# An antibody Fv against a SnoaL-like protein

A phenylalanine on a loop of the target, a SnoaL-like domain-containing protein from Bacillales, lay where the first and third heavy-chain loops of an antibody Fv met. Helices, strands and neighboring loops made up the rest of the site. All structures and outcomes described here were computed, and none was checked by experiment.

Target: MSRSNQATPVLNPQDMNAAFAAAFNSGQIANLLALYEPDAVLMDHAGNEMRGTEAIRKALEQLLQIKGTMISTNVYCVLQGDLALLRAHFVIDTTAPDGSTTQLVGHTSEIVRKQLDGSWLYVIDHPFGADLLHHAG

Starting Fv: VH: QVQLVQSGAEVKKPGASVKVSCKAFGYISSGDLIHWVRQAPGQGLEWVGWITIYSGFPRYAQKFQGRVTMTRDTSISTAYMELSRLRSDDTAVYYCARNFFYFGIGFSSWGQGTMVTVSS VL: DIQMTQSPSSVSASVGDRVTIACQASQYISDNLNWYQQRPGKAPQLLIYKADNLQSGVPSRFSGSGSGTDFTLTINSLQPEDFATYYCQQEIFFIGTFGGGTKLEIK

Predicted complex (target, then binder):
């Protein structure tokens, strides 16, 4: 399972979220999709599942409409066998047409899996999975 | 399904300031944006700006830069819009509305509106 | 800096009619176009997002179409509760720029 022509394989699971940021910054949907297993799940903010390449592609094309630069810092990586639990903090720096800047942020949780070729791919991606849950009441 | 509840109507004199609150009920993520939109009597909708509720980064429409300040209090899931140096043409209903930056879903929830009247 | 132009500014129609409302963006916005209904004295309500996706709870007589710069809202078989003002809105770069509105009145 190689995607060598369009994306650099990720060989250490702690590097997955930085690889996602690099793929986002490339502006190319193919580089982002190369980070996911074909049956991976991307979670939305309401807890709905977007499962599989086509659903994930549509969501990531929406994300790519953000004209900005992403930096993602992995907070921890907990390895268990061929799976790793990741948490990252991402920031997207955007500049509006009037020159003003804005930061969009998220606190993620992800499960990644080691592939037979030694690379790692997302199995579950929740871009806001480590957010504080706040119930106003 | 987030419910947004706004503070009550305000009557102000020209030159004063007004601060409108918008409390969110339900699940709030770091990806949520709270927008402010106003509508003068008999007129259309005018976007004022937005703020991220967790990170607190605001963005303002150019028309309002220098007069508007958006803030929030994450402990009570509340966004605020303050408009200073009020003029009679600031008389409007001010709405808050929720959007989400990661997935496009439109302004899916709206507050009930806050009437701000500026008169001498 | 994207301007949204709605037409017509008002339309008179009867219950059962088919009504079409147009919205034009001053630049390419792909499918980042939403439609809202505002009944008198009420907050706007989302009808359609991303050009053609019907919001949950919105009757199927509402539909949206278009891409790029030209968009259309269609109401099939107009009902009494549909007499309201309709707004289009572009949602690119996190700016919520609205069109001028179309008031739908009973004939």
């Amino acid at each position: 399972m190689s995607r060598s022509n369009q994306a650099t394989p990720v060989l250490n699971p702690q590097d997955m979220n930085a690889a996602f940021a690099a793929a986002f910054n490339s502006g190319q949907i193919a580089n982002l999709l190369a980070l996911y297993e074909p049956d991976a799940v991307l979670m939305d903010h309401a807890g709905n599942e977007m499962r599989g390449t086509e659903a994930i592609r549509k969501a990531l094309e929406q994300l790519l409409q953000i004209k900005g630069t992403m930096i993602s810092t992995n907070v921890y990586c907990v390895l268990q066998g061929d799976l790793a639990l990741l948490r990252a903090h991402f920031v997207i720096d955007t500049t509006a047409p009037d020159g003003s800047t804005t930061q969009l942020v998220g606190h993620t949780s992800e499960i990644v899996r080691k592939q037979l070729d030694g690379s790692w791919l997302y199995v579950i991606d929740h871009p806001f999975g480590a957010d504080l849950l706040h119930h106003a009441g | 399904q987030v419910q947004l509840v706004q503070s009550g109507a305000e009557v102000k004199k020209p030159g004063a300031s007004v601060k409108v609150s918008c409390k969110a009920f339900g699940y709030i993520s770091s990806g949520d944006l709270i927008h402010w939109v106003r509508q003068a009597p008999g007129q259309g909708l005018e976007w004022v700006g937005w703020i991220t509720i967790y990170s607190g980064f605001p963005r303002y429409a150019q028309k309002f830069q220098g007069r508007v300040t958006m803030t929030r209090d994450t402990s009570i899931s509340t966004a605020y819009m303050e408009l200073s140096r009020l003029r009679s043409d600031d008389t409007a209903v001010y709405y808050c509305a929720r959007n989400f930056f990661y997935f496009g879903i439109g302004f899916s929830s709206w507050g009930q509106g806050t009437m701000v009247t500026v008169s001498s | 800096d994207i301007q949204m132009t709605q037409s017509p500014s008002s339309v008179s129609a009867s219950v059962g009619d088919r009504v079409t409302i147009a919205c034009q963006a001053s630049q390419y916005i792909s499918d980042n176009l939403n439609w809202y209904q505002q009944r008198p004295g009420k907050a706007p309500q989302l009808l359609i997002y991303k050009a053609d996706n019907l919001q949950s709870g919105v009757p199927s007589r509402f539909s949206g179409s278009g891409s790029g710069t030209d968009f259309t809202l269609t109401i099939n078989s107009l009902q009494p509760e549909d007499f309201a003002t309709y707004y289009c809105q572009q949602e690119i770069f996190f700016i919520g720029t609205f069109g001028g509105g179309t008031k739908l009145e009973i004939k």

Binder residues carry H: or L: for the heavy or light chain, while target residues, such as that phenylalanine, Phe128, have no prefix. Numbering is sequential along each chain and follows no antibody scheme. Each mutant was compared with its parent, the best design up to that point.

## H:S55T

The predicted outcome of H:S55T was improved binding. In CDR-H2, H:Ser55 had only grazed Gln103, whereas threonine hydrogen-bonded to its backbone and packed against Val105. Threonine keeps a hydroxyl and adds a methyl, which probably suited a strand offering both polar backbone and a nonpolar side chain. H:Ile105 also gained contact with His45. This mutant became the parent.

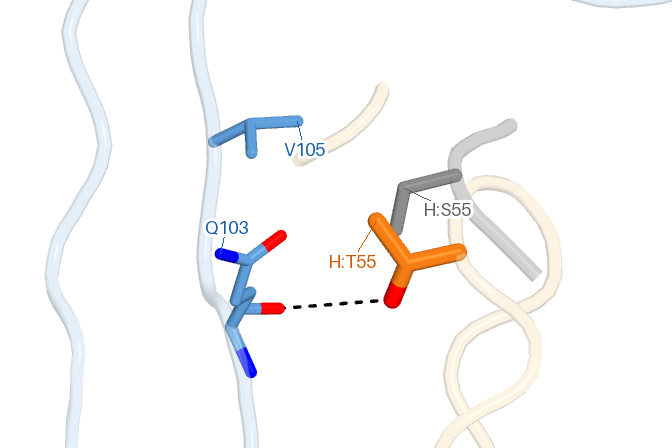
H:S55T beside Gln103 and Val105, with the old side chain gray, the new one orange and target residues blue. The close-ups each come from a single predicted structure, whose polar contacts are dashed; the discussion ignores those that don't recur across predictions.

## H:Y102V and H:I105N

Together, H:Y102V and H:I105N were predicted to reduce binding. In CDR-H3, H:Tyr102 had lain against Leu63, Phe90, Pro127 and Phe128; valine reached only Leu63. H:Asn105 gave up isoleucine's packing with His45 and merely brushed Asp44 and Asn48, and the pose shifted. Lost nonpolar contact was the likely cost, though neither substitution could be blamed alone. Both were dropped.

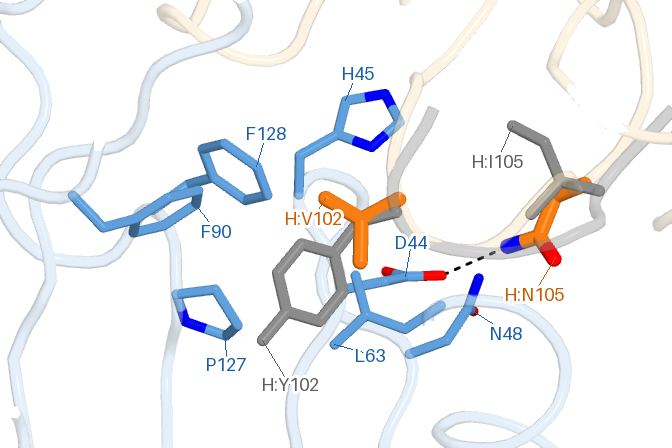
H:Y102V and H:I105N with Asp44, His45, Leu63, Phe90 and Phe128.

## H:F100L

The H:F100L mutant was modelled to bind less strongly than the parent, which was retained. H:Phe100, in CDR-H3, had spanned His45 and Phe128, but leucine touched only His45. The H:Ile105 contact with His45 and the hydrogen bond from L:Lys50 to Gln62 also disappeared. The broader ring apparently bridged these target loops better.

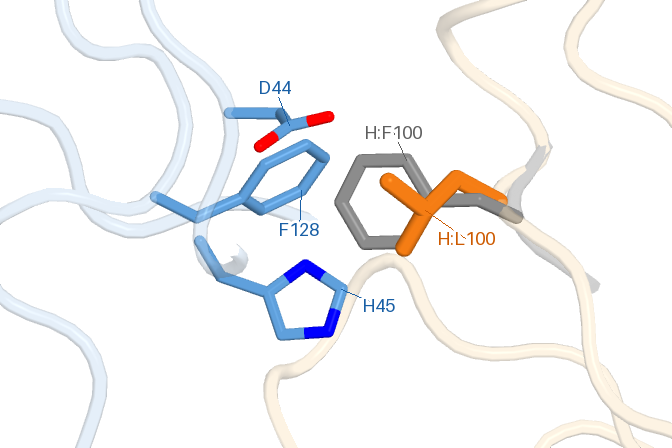
H:F100L with Asp44, His45 and Phe128.

## H:Y102H

H:Y102H amounted to a large downgrade in predicted binding and was discarded. The mutant could not be placed reliably on the target, so its contacts were unknown. Histidine is aromatic but smaller and more polar than tyrosine, and presumably matched the hydrophobic patch around Phe90 and Phe128 poorly.

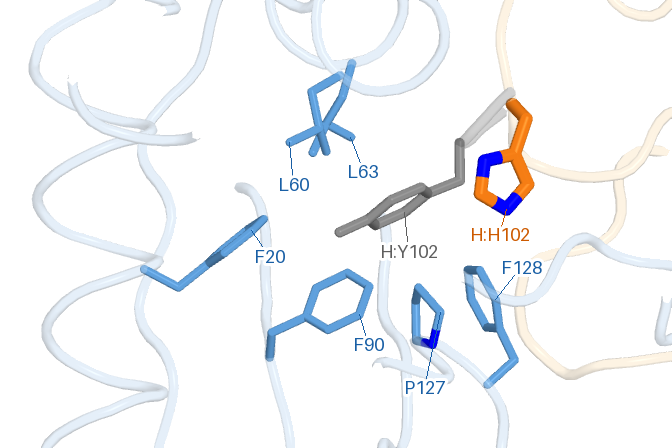
H:Y102H laid onto the parent's pose, with Leu63, Phe90, Pro127 and Phe128.

## H:Y102L

With H:Y102L, computed binding moved downward, and the parent stood. Leucine preserved contact with Leu63, Pro127 and Phe128 but missed Phe90. H:Phe103 picked up Pro127, while L:Lys50 lost its bond to Gln62. A nonpolar side chain seemed to replace tyrosine only partly when it lacked the ring's reach.

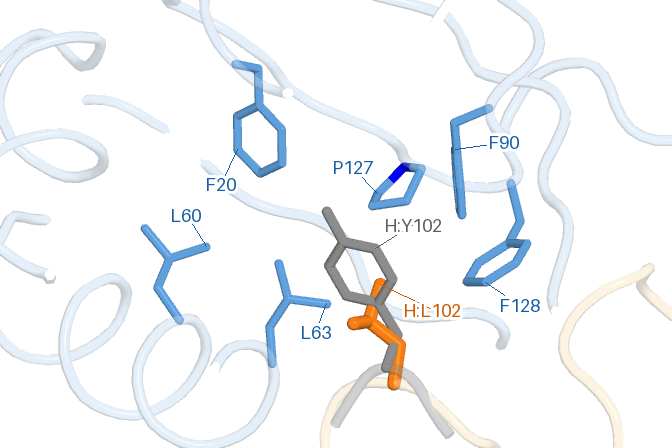
H:Y102L among Leu63, Phe90, Pro127 and Phe128.

## H:Y102D

Following H:Y102D, the complex was predicted to be far less stable, and tyrosine stayed. No dependable pose emerged. Aspartate would remove the ring and bring a charge among nonpolar side chains, which offer little compensation for stripping away its water.

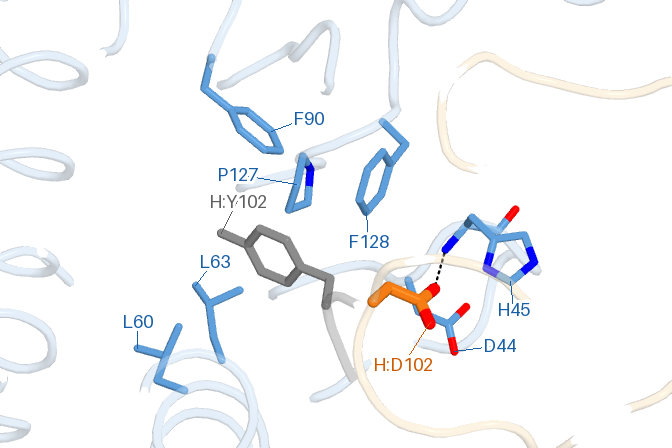
H:Y102D with Asp44, His45, Leu63, Phe90 and Phe128.

## H:G26S and H:F57D

Combining H:G26S with H:F57D brought a predicted improvement. Position H:26, in CDR-H1, made no lasting target contact before or after. In CDR-H2, H:Phe57 had rested on Thr102 and Gln103; aspartate still touched Thr102 and hydrogen-bonded to the Gln103 backbone. The backbone of H:Pro58 also gained a bond to Thr102. This polar stretch of strand may have preferred a hydrogen-bonding partner, but neither substitution was tested alone. Both were carried forward.

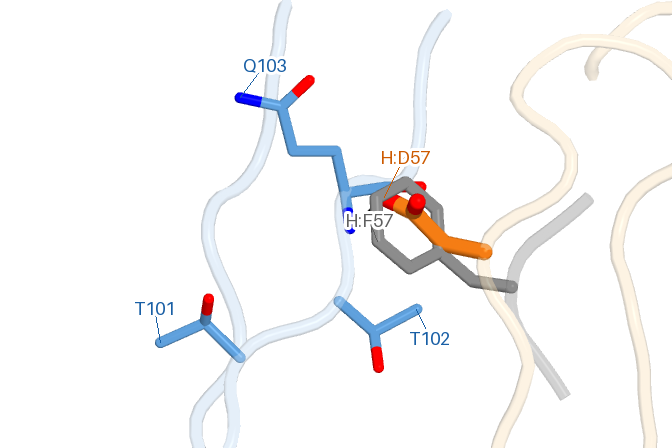
H:F57D beside Thr101, Thr102 and Gln103.

## H:F103R

H:F103R was predicted to reduce binding greatly and was set aside. In CDR-H3, H:Phe103 had nestled against Leu42, Met43, Asp44, Met50 and Ala59, whereas the mutant's placement was uncertain. Although Asp44 offered an opposite charge, the mostly nonpolar surroundings probably disfavored arginine.

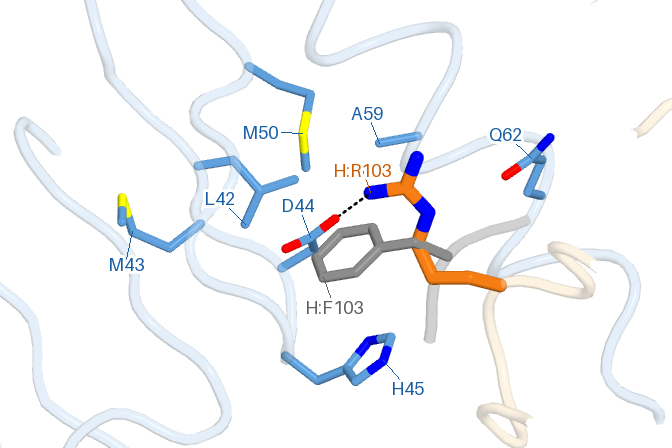
H:F103R with Leu42, Met43, Asp44, Met50 and Ala59.

## H:Y54I

The H:Y54I mutant was expected to bind more weakly than the parent and was not kept. H:Tyr54, in CDR-H2, had packed against Val105 and hydrogen-bonded to His107. Isoleucine, shorter and without a hydroxyl, made no persistent contact. New packing between H:Tyr27 and Leu133 apparently did not make up the loss.

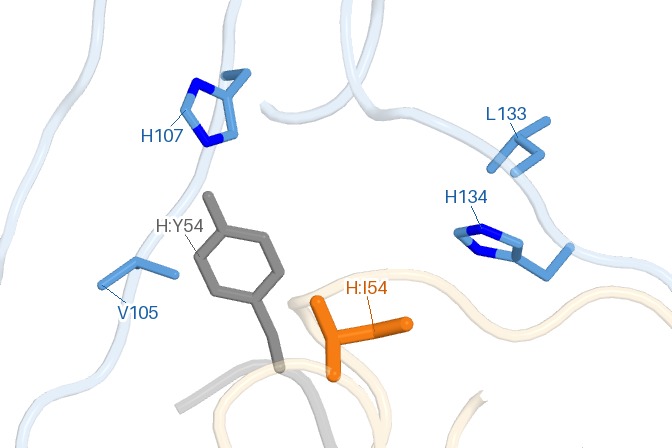
H:Y54I with Val105, His107, Leu133 and His134.

## H:R59L

H:R59L was a steep downgrade in modelled binding, so arginine remained. H:Arg59, in CDR-H2, had hydrogen-bonded to Thr94 and leaned on Ala96. Leucine touched Ala96 and Pro97 but could not supply the bond. This suggested a need for a long side chain with a polar tip, although the contacts hardly explained the size of the decline.

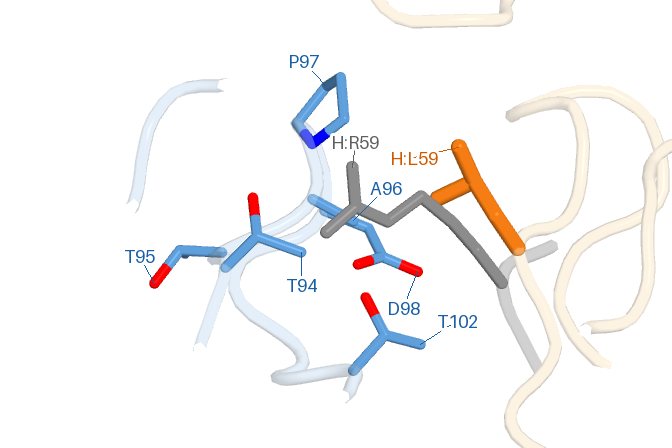
H:R59L with Thr94, Ala96, Pro97 and Asp98.

## H:S108D

With H:S108D, predicted binding moved upward, giving a new parent. H:Ser108, in CDR-H3, had no regular partner on the target, and aspartate only skimmed His45. Elsewhere, hydrogen bonds formed from H:Ser29 to Asp131 and from H:Arg59 to Thr102, while those from H:Thr55 to Gln103 and from H:Pro58 to Thr102 were lost. The benefit may have been indirect; the local contact did not account for it.

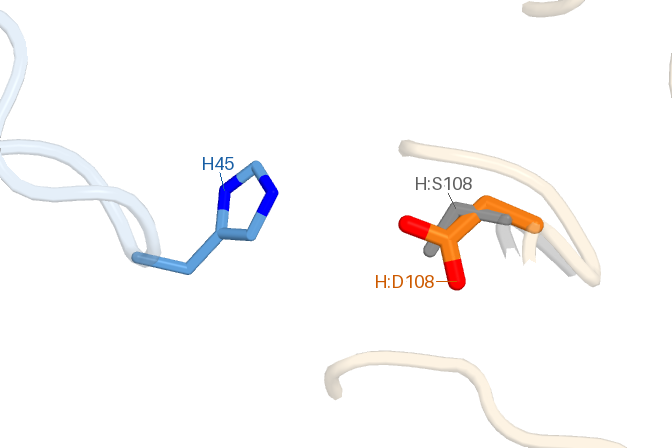
H:S108D near His45.

## H:S29R

After H:S29R, the modelled complex was less stable, and serine was retained. Arginine traded this CDR-H1 position's hydrogen bond to Asp131 for packing against His45 and a bond to its backbone. No salt bridge to Asp131 appeared, perhaps because arginine was too long for a gap that serine fitted.

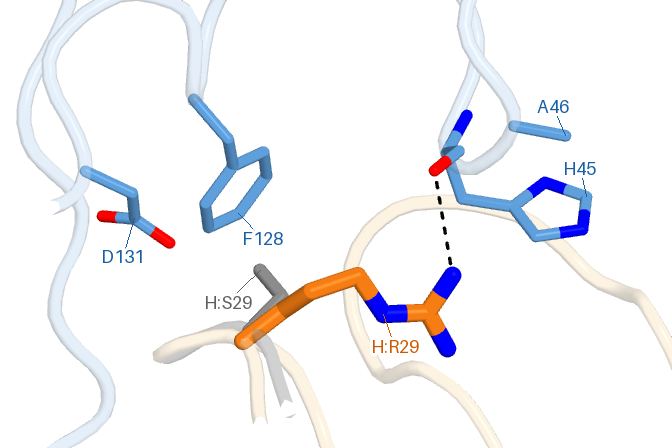
H:S29R with His45, Ala46, Phe128 and Asp131.

## H:F101L

The predicted outcome of H:F101L was a large decline in binding, leaving the parent in place. H:Phe101, in CDR-H3, had sat against Phe90, Leu104 and Phe128, but the mutant gave no trustworthy pose. Since leucine is also hydrophobic, the ring's size and flat face probably mattered.

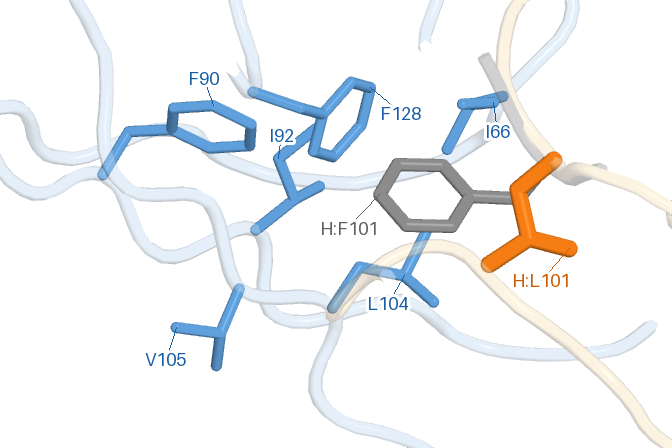
H:F101L among Ile66, Phe90, Leu104 and Phe128.

## H:S30A

H:S30A was predicted to leave binding about the same and was not adopted. In CDR-H1, removing the hydroxyl eliminated hydrogen bonds to Asp131 and the Val105 backbone. Alanine kept the packing with Val105 and its own backbone bond to Asp131, and added contact with Phe128, while H:Tyr27 settled against Asp131. The new packing may have offset the lost bonds.

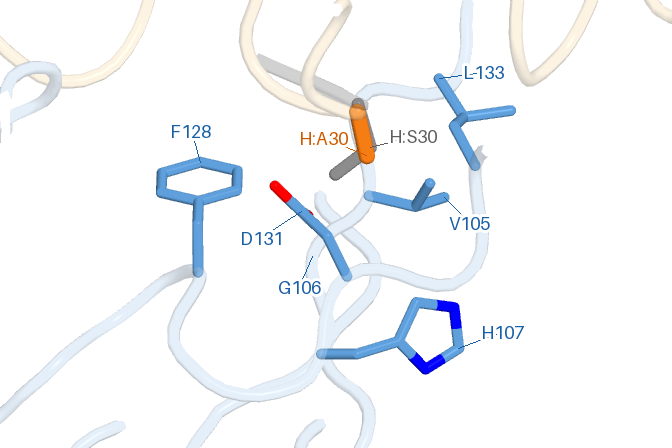
H:S30A with Val105, Phe128 and Asp131.

## H:Y102R

The H:Y102R mutant was computed to bind far less strongly than the parent and was rejected. Its position on the target was unresolved. Arginine has ample length, but its charge, like that of aspartate, was presumably ill suited to the hydrophobic patch that tyrosine had covered.

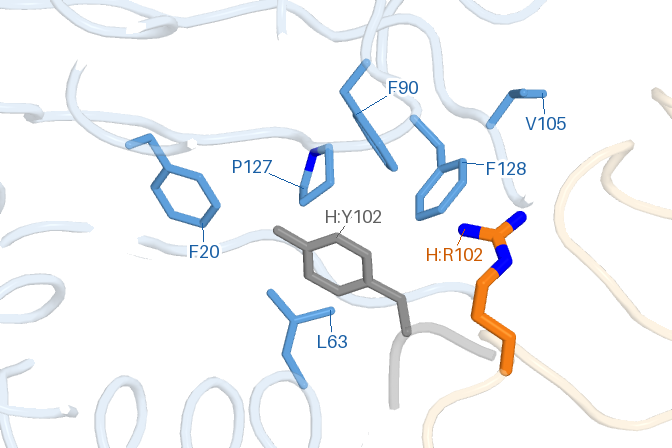
H:Y102R laid onto the parent's pose, with Leu63, Phe90, Pro127 and Phe128.

## H:F103H

H:F103H represented a severe downgrade in predicted binding, and phenylalanine stayed. No reliable arrangement replaced the parent's contacts with Leu42, Asp44, Met50 and Ala59. Taken with arginine, histidine suggested that this patch disfavored polarity, even in a ring.

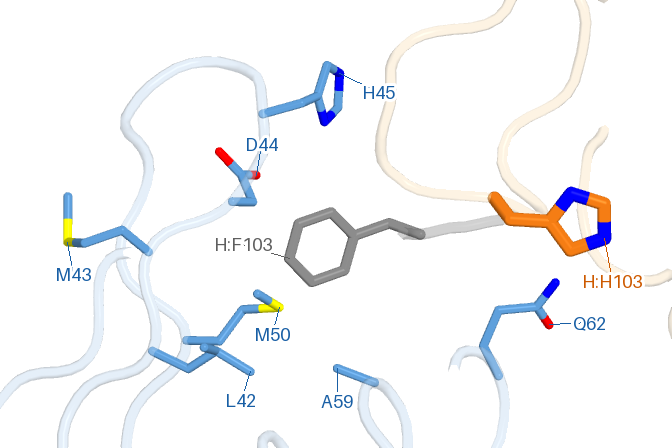
H:F103H laid onto the parent's pose, with Leu42, Asp44, Met50 and Ala59.

## The resulting Fv and the target's preferences

The best design carried H:G26S, H:S55T, H:F57D and H:S108D. It was predicted to bind far better than the starting Fv, with a confidently modelled interface.

Final Fv: VH: QVQLVQSGAEVKKPGASVKVSCKAFSYISSGDLIHWVRQAPGQGLEWVGWITIYTGDPRYAQKFQGRVTMTRDTSISTAYMELSRLRSDDTAVYYCARNFFYFGIGFDSWGQGTMVTVSS VL: DIQMTQSPSSVSASVGDRVTIACQASQYISDNLNWYQQRPGKAPQLLIYKADNLQSGVPSRFSGSGSGTDFTLTINSLQPEDFATYYCQQEIFFIGTFGGGTKLEIK

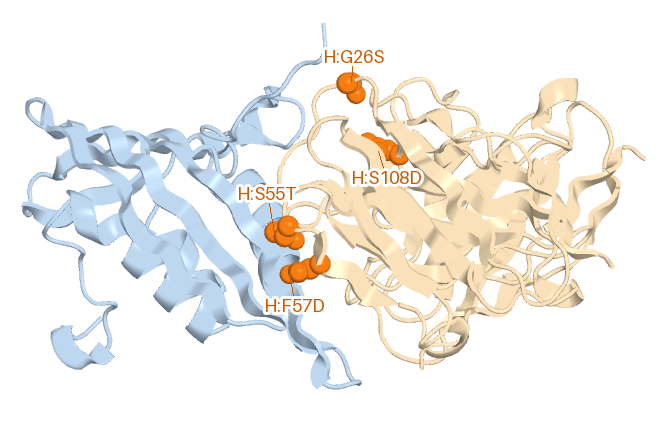
The final complex, with the target pale blue, the binder pale orange and side chains that differ from the start as orange spheres.

The predictions favored an aromatic core in CDR-H3: H:Phe100 across His45 and Phe128, H:Phe101 and H:Tyr102 against Phe90 and Phe128, and H:Phe103 beside Leu42 and Met50. Aliphatic replacements at H:100 to H:102 lowered predicted binding, and histidine or a charged residue at H:102 or H:103 lowered it sharply.

Around that core, they favored polar side chains of suitable reach: H:Tyr54 toward His107, H:Thr55 and H:Asp57 along the strand from Thr102 to Val105, and H:Arg59 toward Thr94. H:Asp57 was assessed only alongside H:Ser26, and H:Asp108 helped for unclear reasons. Near Asp131, small residues fitted, with serine at H:29 and serine or alanine at H:30. Light-chain contacts, including those to Gln62 and Gln65, were never probed by substitution. Outside the core, the predictions argued against arginine at H:29 and against trading the hydrogen-bonding side chains at H:54 and H:59 for aliphatic ones.